# A minibinder against a bacterial GIY-YIG domain

The target was a bacterial protein containing a GIY-YIG domain, a fold commonly found in nucleases. Its site consisted mainly of loops, bordered by a helix, and was approached by a 78-residue helical minibinder. All structures and outcomes were computed rather than measured, so each change in rank reflects only how favorably a model predicted the interface.

Target sequence: MSKWSDWRPFPDPRSGSYLSAPFGIGVYELRNRGTGELVLYGKSKNVARRMSSILPPPLGAGTRNNLAKREYVLKHLAEIDYRTMACADEAAALAAEANLRSSNKYRFPT

Starting binder: QPVSEEALRKAREKLEKLKKENPEAKKNMVEHIRLMLKMAKGKITDEMAEDVLKLNPPARERFTAEEVKALFEIVKAQ

Predicted starting complex, target first:
Amino acid sequence: MSKWSDWRPFPDPRSGSYLSAPFGIGVYELRNRGTGELVLYGKSKNVARRMSSILPPPLGAGTRNNLAKREYVLKHLAEIDYRTMACADEAAALAAEANLRSSNKYRFPT
Amino acid sequence: QPVSEEALRKAREKLEKLKKENPEAKKNMVEHIRLMLKMAKGKITDEMAEDVLKLNPPARERFTAEEVKALFEIVKAQ
């Protein structure tokens, strides 16, 4: 059974923080630590690279179809936590993503 | 805390062995380390090495924490 990591602060590249995320297939989610609200989730063949695209320049340049998501995260960066789940394969990642979608608790549903 | 010369030597040797046995895993591990270095602005910490061991099975199977820290130094010098 795949296991969620602990929650960690989403990195601010200006401070030299880094993502501790799978360099491989899995799912991720973000929350606003201050409000407790789940913000967004995603599935990727490479979670670390996908999540790095949300970061401020020069590391992140923007996300496809997700300007509102990125704007929210960058506005609230000091309050964003993330966690990740490494998955064994695409089928496991799809199942995990489906569970997240069905919860219907995210500010930005996919 | 700096890594020993022995850890550097062992890390290079193990990386070459991994390249021969599983070149895709070697490429993946090096790319992962390179991304982390970029985010951390070249800083290398014990926590970063522990995170790689936690997140990367080939690393966990073949390298000690000090040797992974040495891999960060090797990749940074490239």

Initially, the binder's helix 2 lay across the target's Tyr18, Phe23, Leu55 and Leu59, while helix 3 met Arg8, Tyr18 and the stretch from Ser20 to Pro22. Each variant was compared with the baseline, the best design up to that point. Replacements always refer to the binder.

## The contact face of helix 2

The first variant changed Ala40 to Met and Glu61 to Ala. Ala40 had only grazed the target's Gly16, Ser17 and Tyr18, and Glu61, in helix 4, had no lasting contact. The variant ranked higher and became the baseline. Met40 packed against Ser17 and Tyr18, while Ala61 remained uninvolved. The pose also shifted, bringing the binder's Met29 onto target Phe23 and giving its Asn28 hydrogen bonds to target Asn46 and Arg49. This rearrangement may explain the gain, which could not be assigned to either replacement alone.

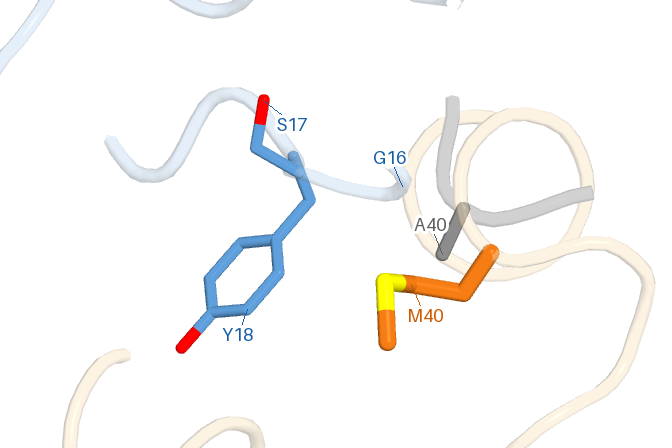
Ala40 to Met beside Gly16, Ser17 and Tyr18, with the old side chain gray, the new one orange and target residues blue. In every panel, a dashed line is a polar contact in that particular model; the discussion ignores those that don't recur across predictions.

Leu35 to Asn was then combined with Met40 to Phe. Leu35 had rested on the target's Leu55, and Met40 on Ser17 and Tyr18. This pair ranked far lower, and the model could not place the binder reliably. A polar amide in a hydrophobic contact, a rigid ring crowding the loop, or both could have been responsible.

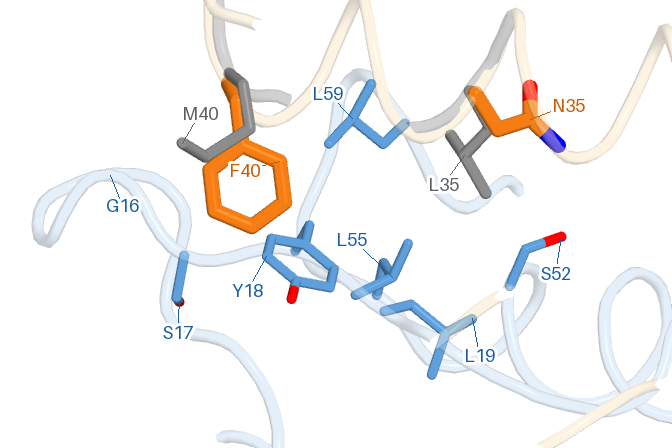
Met40 to Phe and Leu35 to Asn, laid onto the earlier pose, near target Gly16 to Leu19, Ser52, Leu55 and Leu59.

Changing Met36 to Ile altered a side chain that lay against the target's Tyr18. The rank fell sharply. Ile36 still touched Tyr18, so the contacts offered no explanation, although a β-branched residue may suit this helix less well.

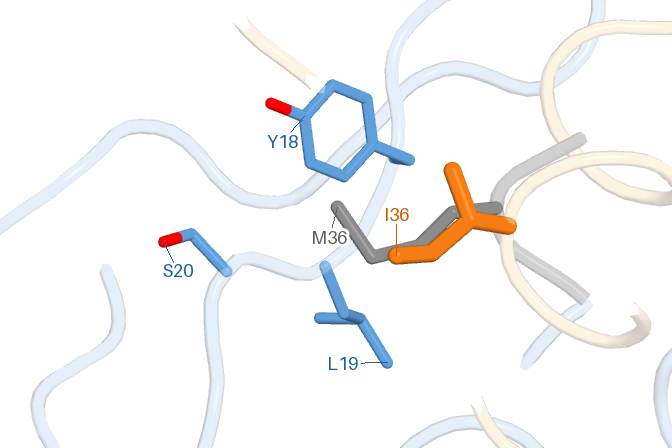
Met36 to Ile near target Tyr18, Leu19 and Ser20.

Lys38, which leaned on the target's Leu59, was next changed to Pro. The result ranked far below the baseline, with no dependable pose. Proline lacks the backbone hydrogen that a helix needs and probably distorted helix 2.

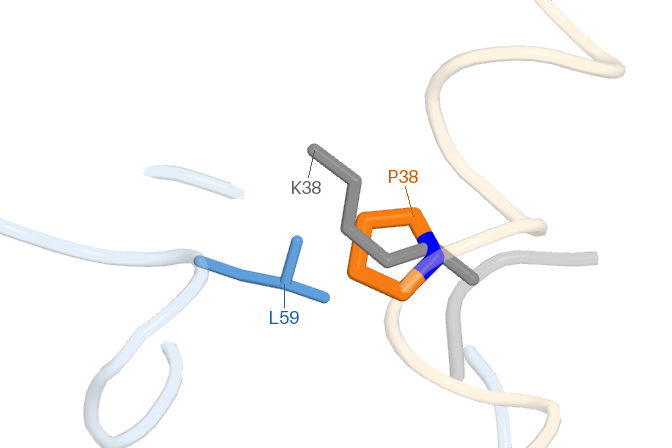
Lys38 to Pro beside target Leu59.

Another variant paired Asn28 to Gln with Leu35 to Trp. Asn28 had touched the target's Phe23 and hydrogen-bonded to Asn46 and Arg49, while Leu35 had met target Leu55. It ranked much lower. In a shifted pose, Trp35 reached the target's Leu19, Phe23 and Ala48, but Gln28 only brushed Phe23, and the binder's Glu31 lost its salt bridge to Arg49. The extra bulk may have displaced the helix, though the longer amide could also have cost the hydrogen bonds.

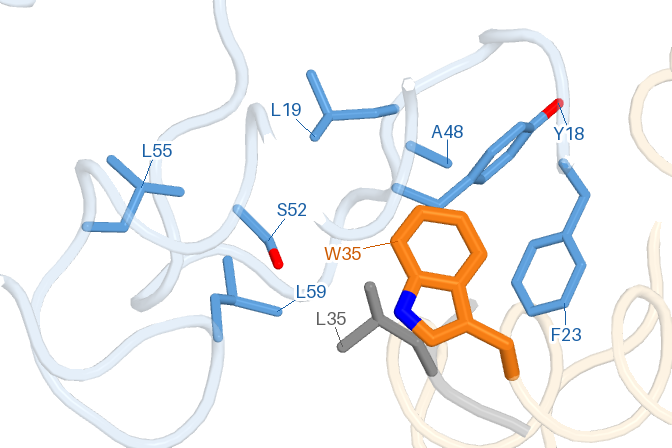
Leu35 to Trp among target Tyr18, Leu19, Phe23, Ala48, Ser52, Leu55 and Leu59.

## Polar contacts along the target's loops

Lys38 to Ile and Asp51 to Asn were introduced together. Lys38 had contacted the target's Leu59, and Asp51 had formed a salt bridge with Arg8 and a hydrogen bond with Tyr18. A steep drop in rank followed. Ile38 kept the Leu59 contact, whereas Asn51 hydrogen-bonded to Ser20 and no longer engaged Arg8. Losing the charge pair was a plausible cause, but was not tested separately.

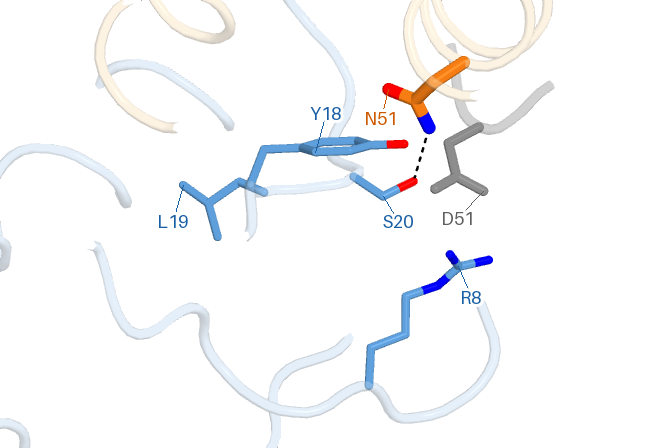
Asp51 to Asn near target Arg8, Tyr18, Leu19 and Ser20.

The replacement of His32 to Arg concerned a ring that hydrogen-bonded to the backbone of target Leu19 and Ala21 and packed against Leu19, Phe23 and Ala48. This variant ranked far lower. Arg32 retained only Phe23, and the binder's Asn28 lost its hydrogen bonds to Asn46 and Arg49. The compact imidazole apparently fitted a space that a long, charged chain could not use.

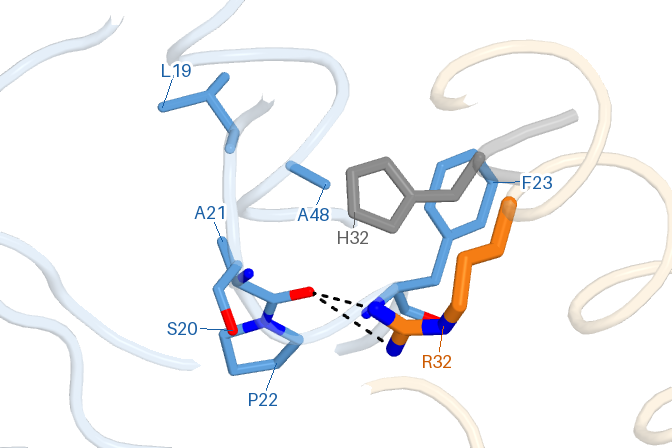
His32 to Arg beside target Leu19 to Phe23 and Ala48.

## The hydrophobic patch around the target's Tyr18 and Leu55

Met39 touched the target's Pro11, Tyr18, Leu19, Leu55 and Leu59. Changing Met39 to Leu gave a lower rank. Leucine preserved these contacts except the one with Leu55, suggesting that it was suitably hydrophobic but lacked methionine's reach.

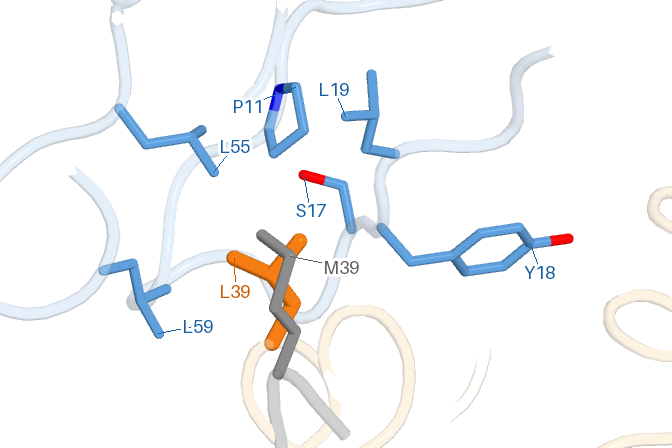
Met39 to Leu among target Pro11, Ser17, Tyr18, Leu19, Leu55 and Leu59.

Met39 to Gln placed an amide at the same position, where methionine had spanned that patch. The variant ranked much lower. The pose moved, and Gln39 hydrogen-bonded to the target's Ser52 and Leu19 backbone while packing only on Tyr18. The new bonds seemingly could not make up for the lost hydrophobic packing.

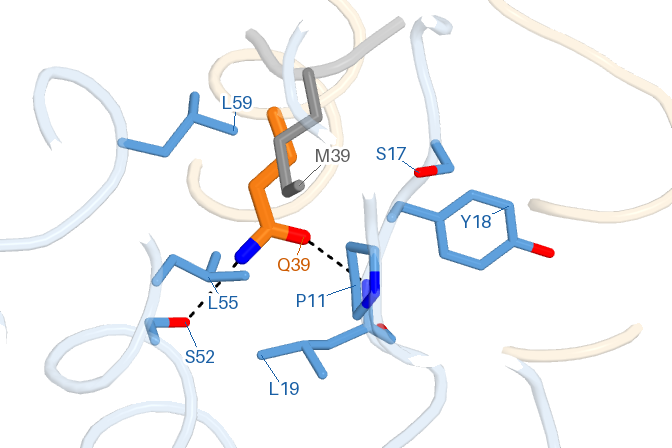
Met39 to Gln among target Pro11, Tyr18, Leu19, Ser52, Leu55 and Leu59.

Leu35 to Met was tried with Glu47 to Lys. Leu35 had packed against the target's Leu55, while Glu47 had hardly reached Tyr18. Together they ranked far beneath the baseline. Met35 made only glancing contact with target Ala48 and Ser52, and Lys47 stayed marginal. The binder's Met39 also lost target Leu55, so the patch may have loosened, though the charge reversal could have contributed.

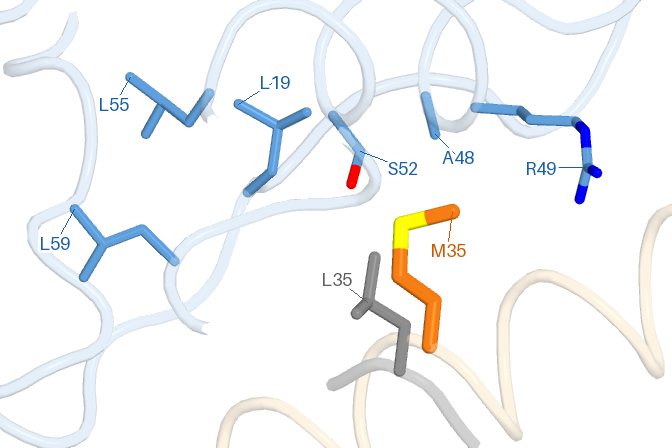
Leu35 to Met near target Leu19, Ala48, Arg49, Ser52, Leu55 and Leu59.

Met40 to Leu exchanged the side chain lying on the target's Ser17 and Tyr18. The rank dropped a long way, and no trustworthy pose emerged. Without contacts to inspect, the cause was uncertain, but a branched side chain may be awkward so close to the loop.

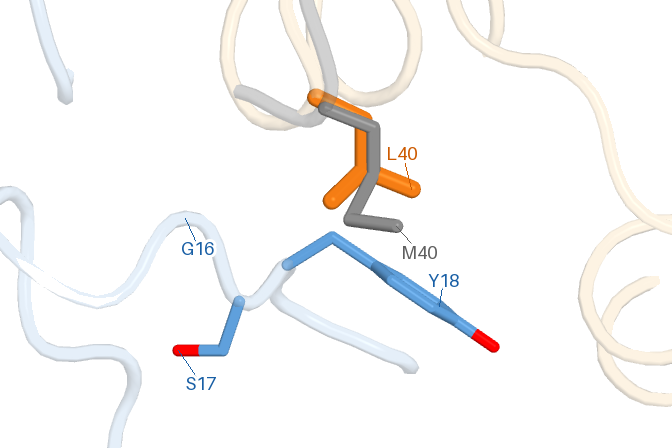
Met40 to Leu beside target Gly16, Ser17 and Tyr18.

## Helix 3 and the surroundings of the target's Phe23

One variant carried both Met29 to Tyr and Asn56 to Tyr. Both original residues had touched the target's Phe23, and Asn56, in the loop after helix 3, had also met Pro22 and hydrogen-bonded to the Phe23 backbone. It ranked far lower. Tyr29 made no persistent contact, Tyr56 kept only the packing on Phe23, and the binder's Asn28 lost its contacts. One or both rings were probably too large for this corner.

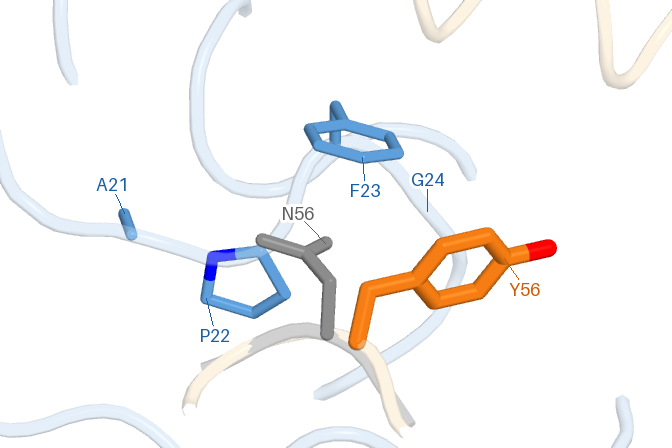
Asn56 to Tyr near target Ala21, Pro22, Phe23 and Gly24.

Met48 to Arg changed a helix 3 residue that packed against the target's Tyr18. The design fell far in rank, and its placement became unreliable. A positive charge may have been poorly accommodated in this nonpolar contact, particularly with the target's Arg8 in the vicinity.

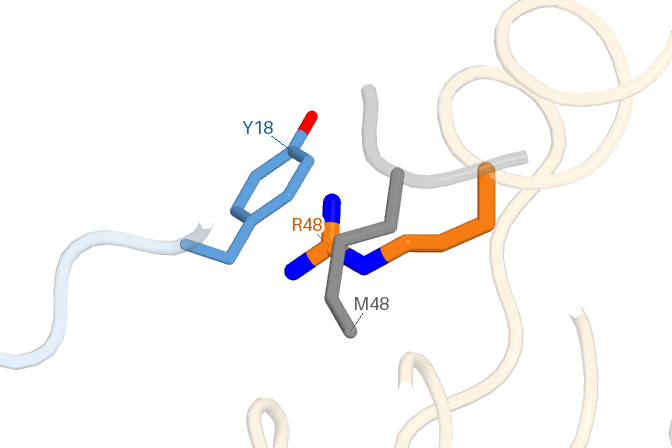
Met48 to Arg beside target Tyr18.

The binder's Leu55 had rested on the target's Ser20 and Ala21. With Leu55 to Asp, the design ranked higher and became the new baseline. Asp55 hydrogen-bonded to Ser20 and the Ala21 backbone while packing against Ala21 and Pro22, although the binder's His32 gave up its own bond to Ala21. The loop's hydroxyl and backbone groups probably favored a short hydrogen-bond acceptor over a hydrocarbon.

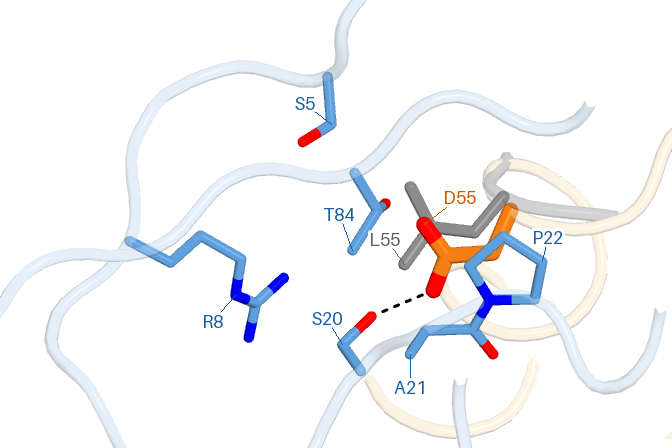
Binder Leu55 to Asp near target Arg8, Ser20, Ala21, Pro22 and Thr84.

## Packing along helices 2 and 3

Leu35 to Ala shortened the side chain that met the target's Leu55. The variant ranked much lower. Ala35 had no stable contact, and the binder's His32 stopped packing on target Leu19. This single replacement suggested that Leu35 filled a needed space, consistent with the paired variants at this position.

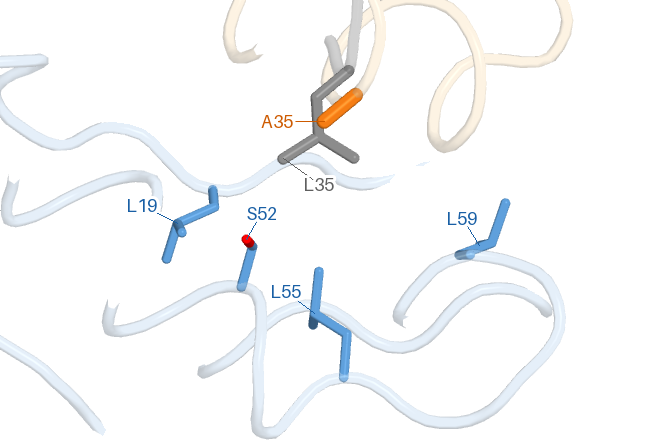
Leu35 to Ala near target Leu19, Ser52, Leu55 and Leu59.

Met36 to Leu was combined with Asp55 to Tyr. Met36 had touched the target's Tyr18, and Asp55 had hydrogen-bonded to Ser20 and Ala21. The combination ranked far lower. Leu36 stayed on Tyr18, and Tyr55 lay across Ser20 to Pro22 without those bonds, while the binder's His32 lost target Leu19. The missing bonds may have mattered, but Leu36 remained suspect because isoleucine alone had fared badly there.

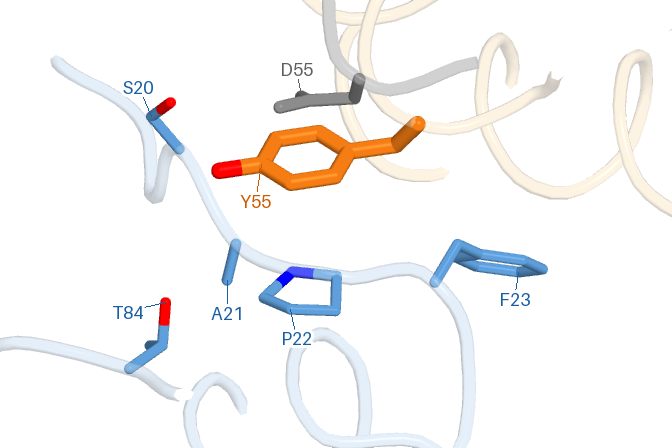
Asp55 to Tyr, with the old binder laid onto the new pose, near target Ser20 to Phe23 and Thr84.

Met29 to Leu altered one of the residues in contact with the target's Phe23. The fall in rank was large. Leu29 lost steady contact, and hydrogen bonds disappeared from the binder's Asn28 to Asn46 and Arg49 and from its His32 to Leu19. As with tyrosine, the ring went untouched, suggesting that methionine's flexible chain helped seat this end of the helix.

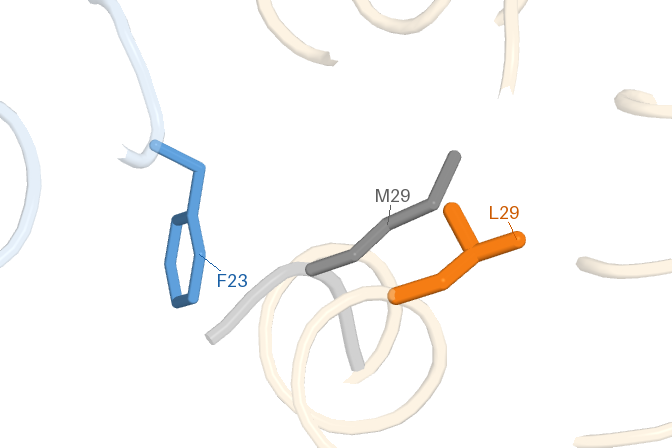
Met29 to Leu beside target Phe23.

Met40 to Ala restored the starting residue where methionine now covered the target's Gly16, Ser17 and Tyr18. The rank was essentially unchanged, and the baseline was retained. Ala40 merely skimmed Gly16 and Tyr18, with some neighboring contacts rearranged. Methionine's packing therefore seemed dispensable in this background, which cautioned against crediting it with the first gain.

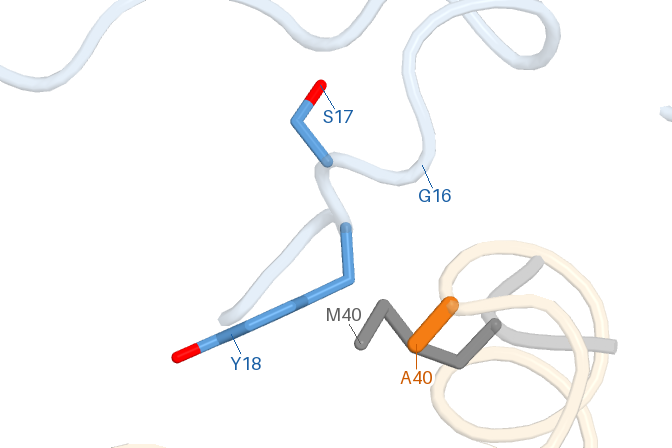
Met40 to Ala beside target Gly16, Ser17 and Tyr18.

## What the target wants from a binder

The best design carried Ala40 to Met, Leu55 to Asp and Glu61 to Ala. It ranked far higher than the start, with a confidently predicted interface.

Final binder: QPVSEEALRKAREKLEKLKKENPEAKKNMVEHIRLMLKMMKGKITDEMAEDVLKDNPPARARFTAEEVKALFEIVKAQ

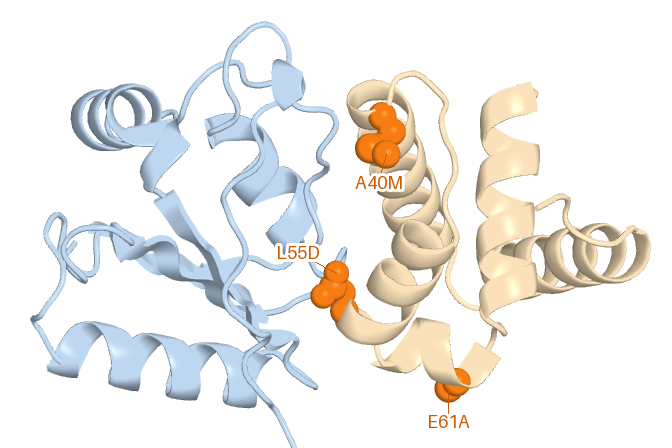
The final complex, with the target pale blue, the binder pale orange and side chains differing from the start as orange spheres.

The predictions favored well-fitted hydrophobic residues on the binder: Leu35 and Met39 against the target's Leu55 patch, Met36 and Met48 against Tyr18, and Met29 against Phe23. Position 40 accepted alanine or methionine, but not leucine.

Around this packing, they favored compact polar groups, most clearly His32 at the target's Leu19 backbone and Asp55 at Ser20 and Ala21. The binder's Asn28 at Asn46 and Arg49, Asp51 at Arg8 and Asn56 at Phe23 also appeared worth keeping, although each was replaced only alongside another residue.

The predictions disfavored proline within helix 2, arginine at binder positions 32 and 48, a polar amide at 39, truncation at 35, and branched substitutes for the contacting methionines. Every variant that added a large aromatic ring also ranked far lower, though none tested that change alone.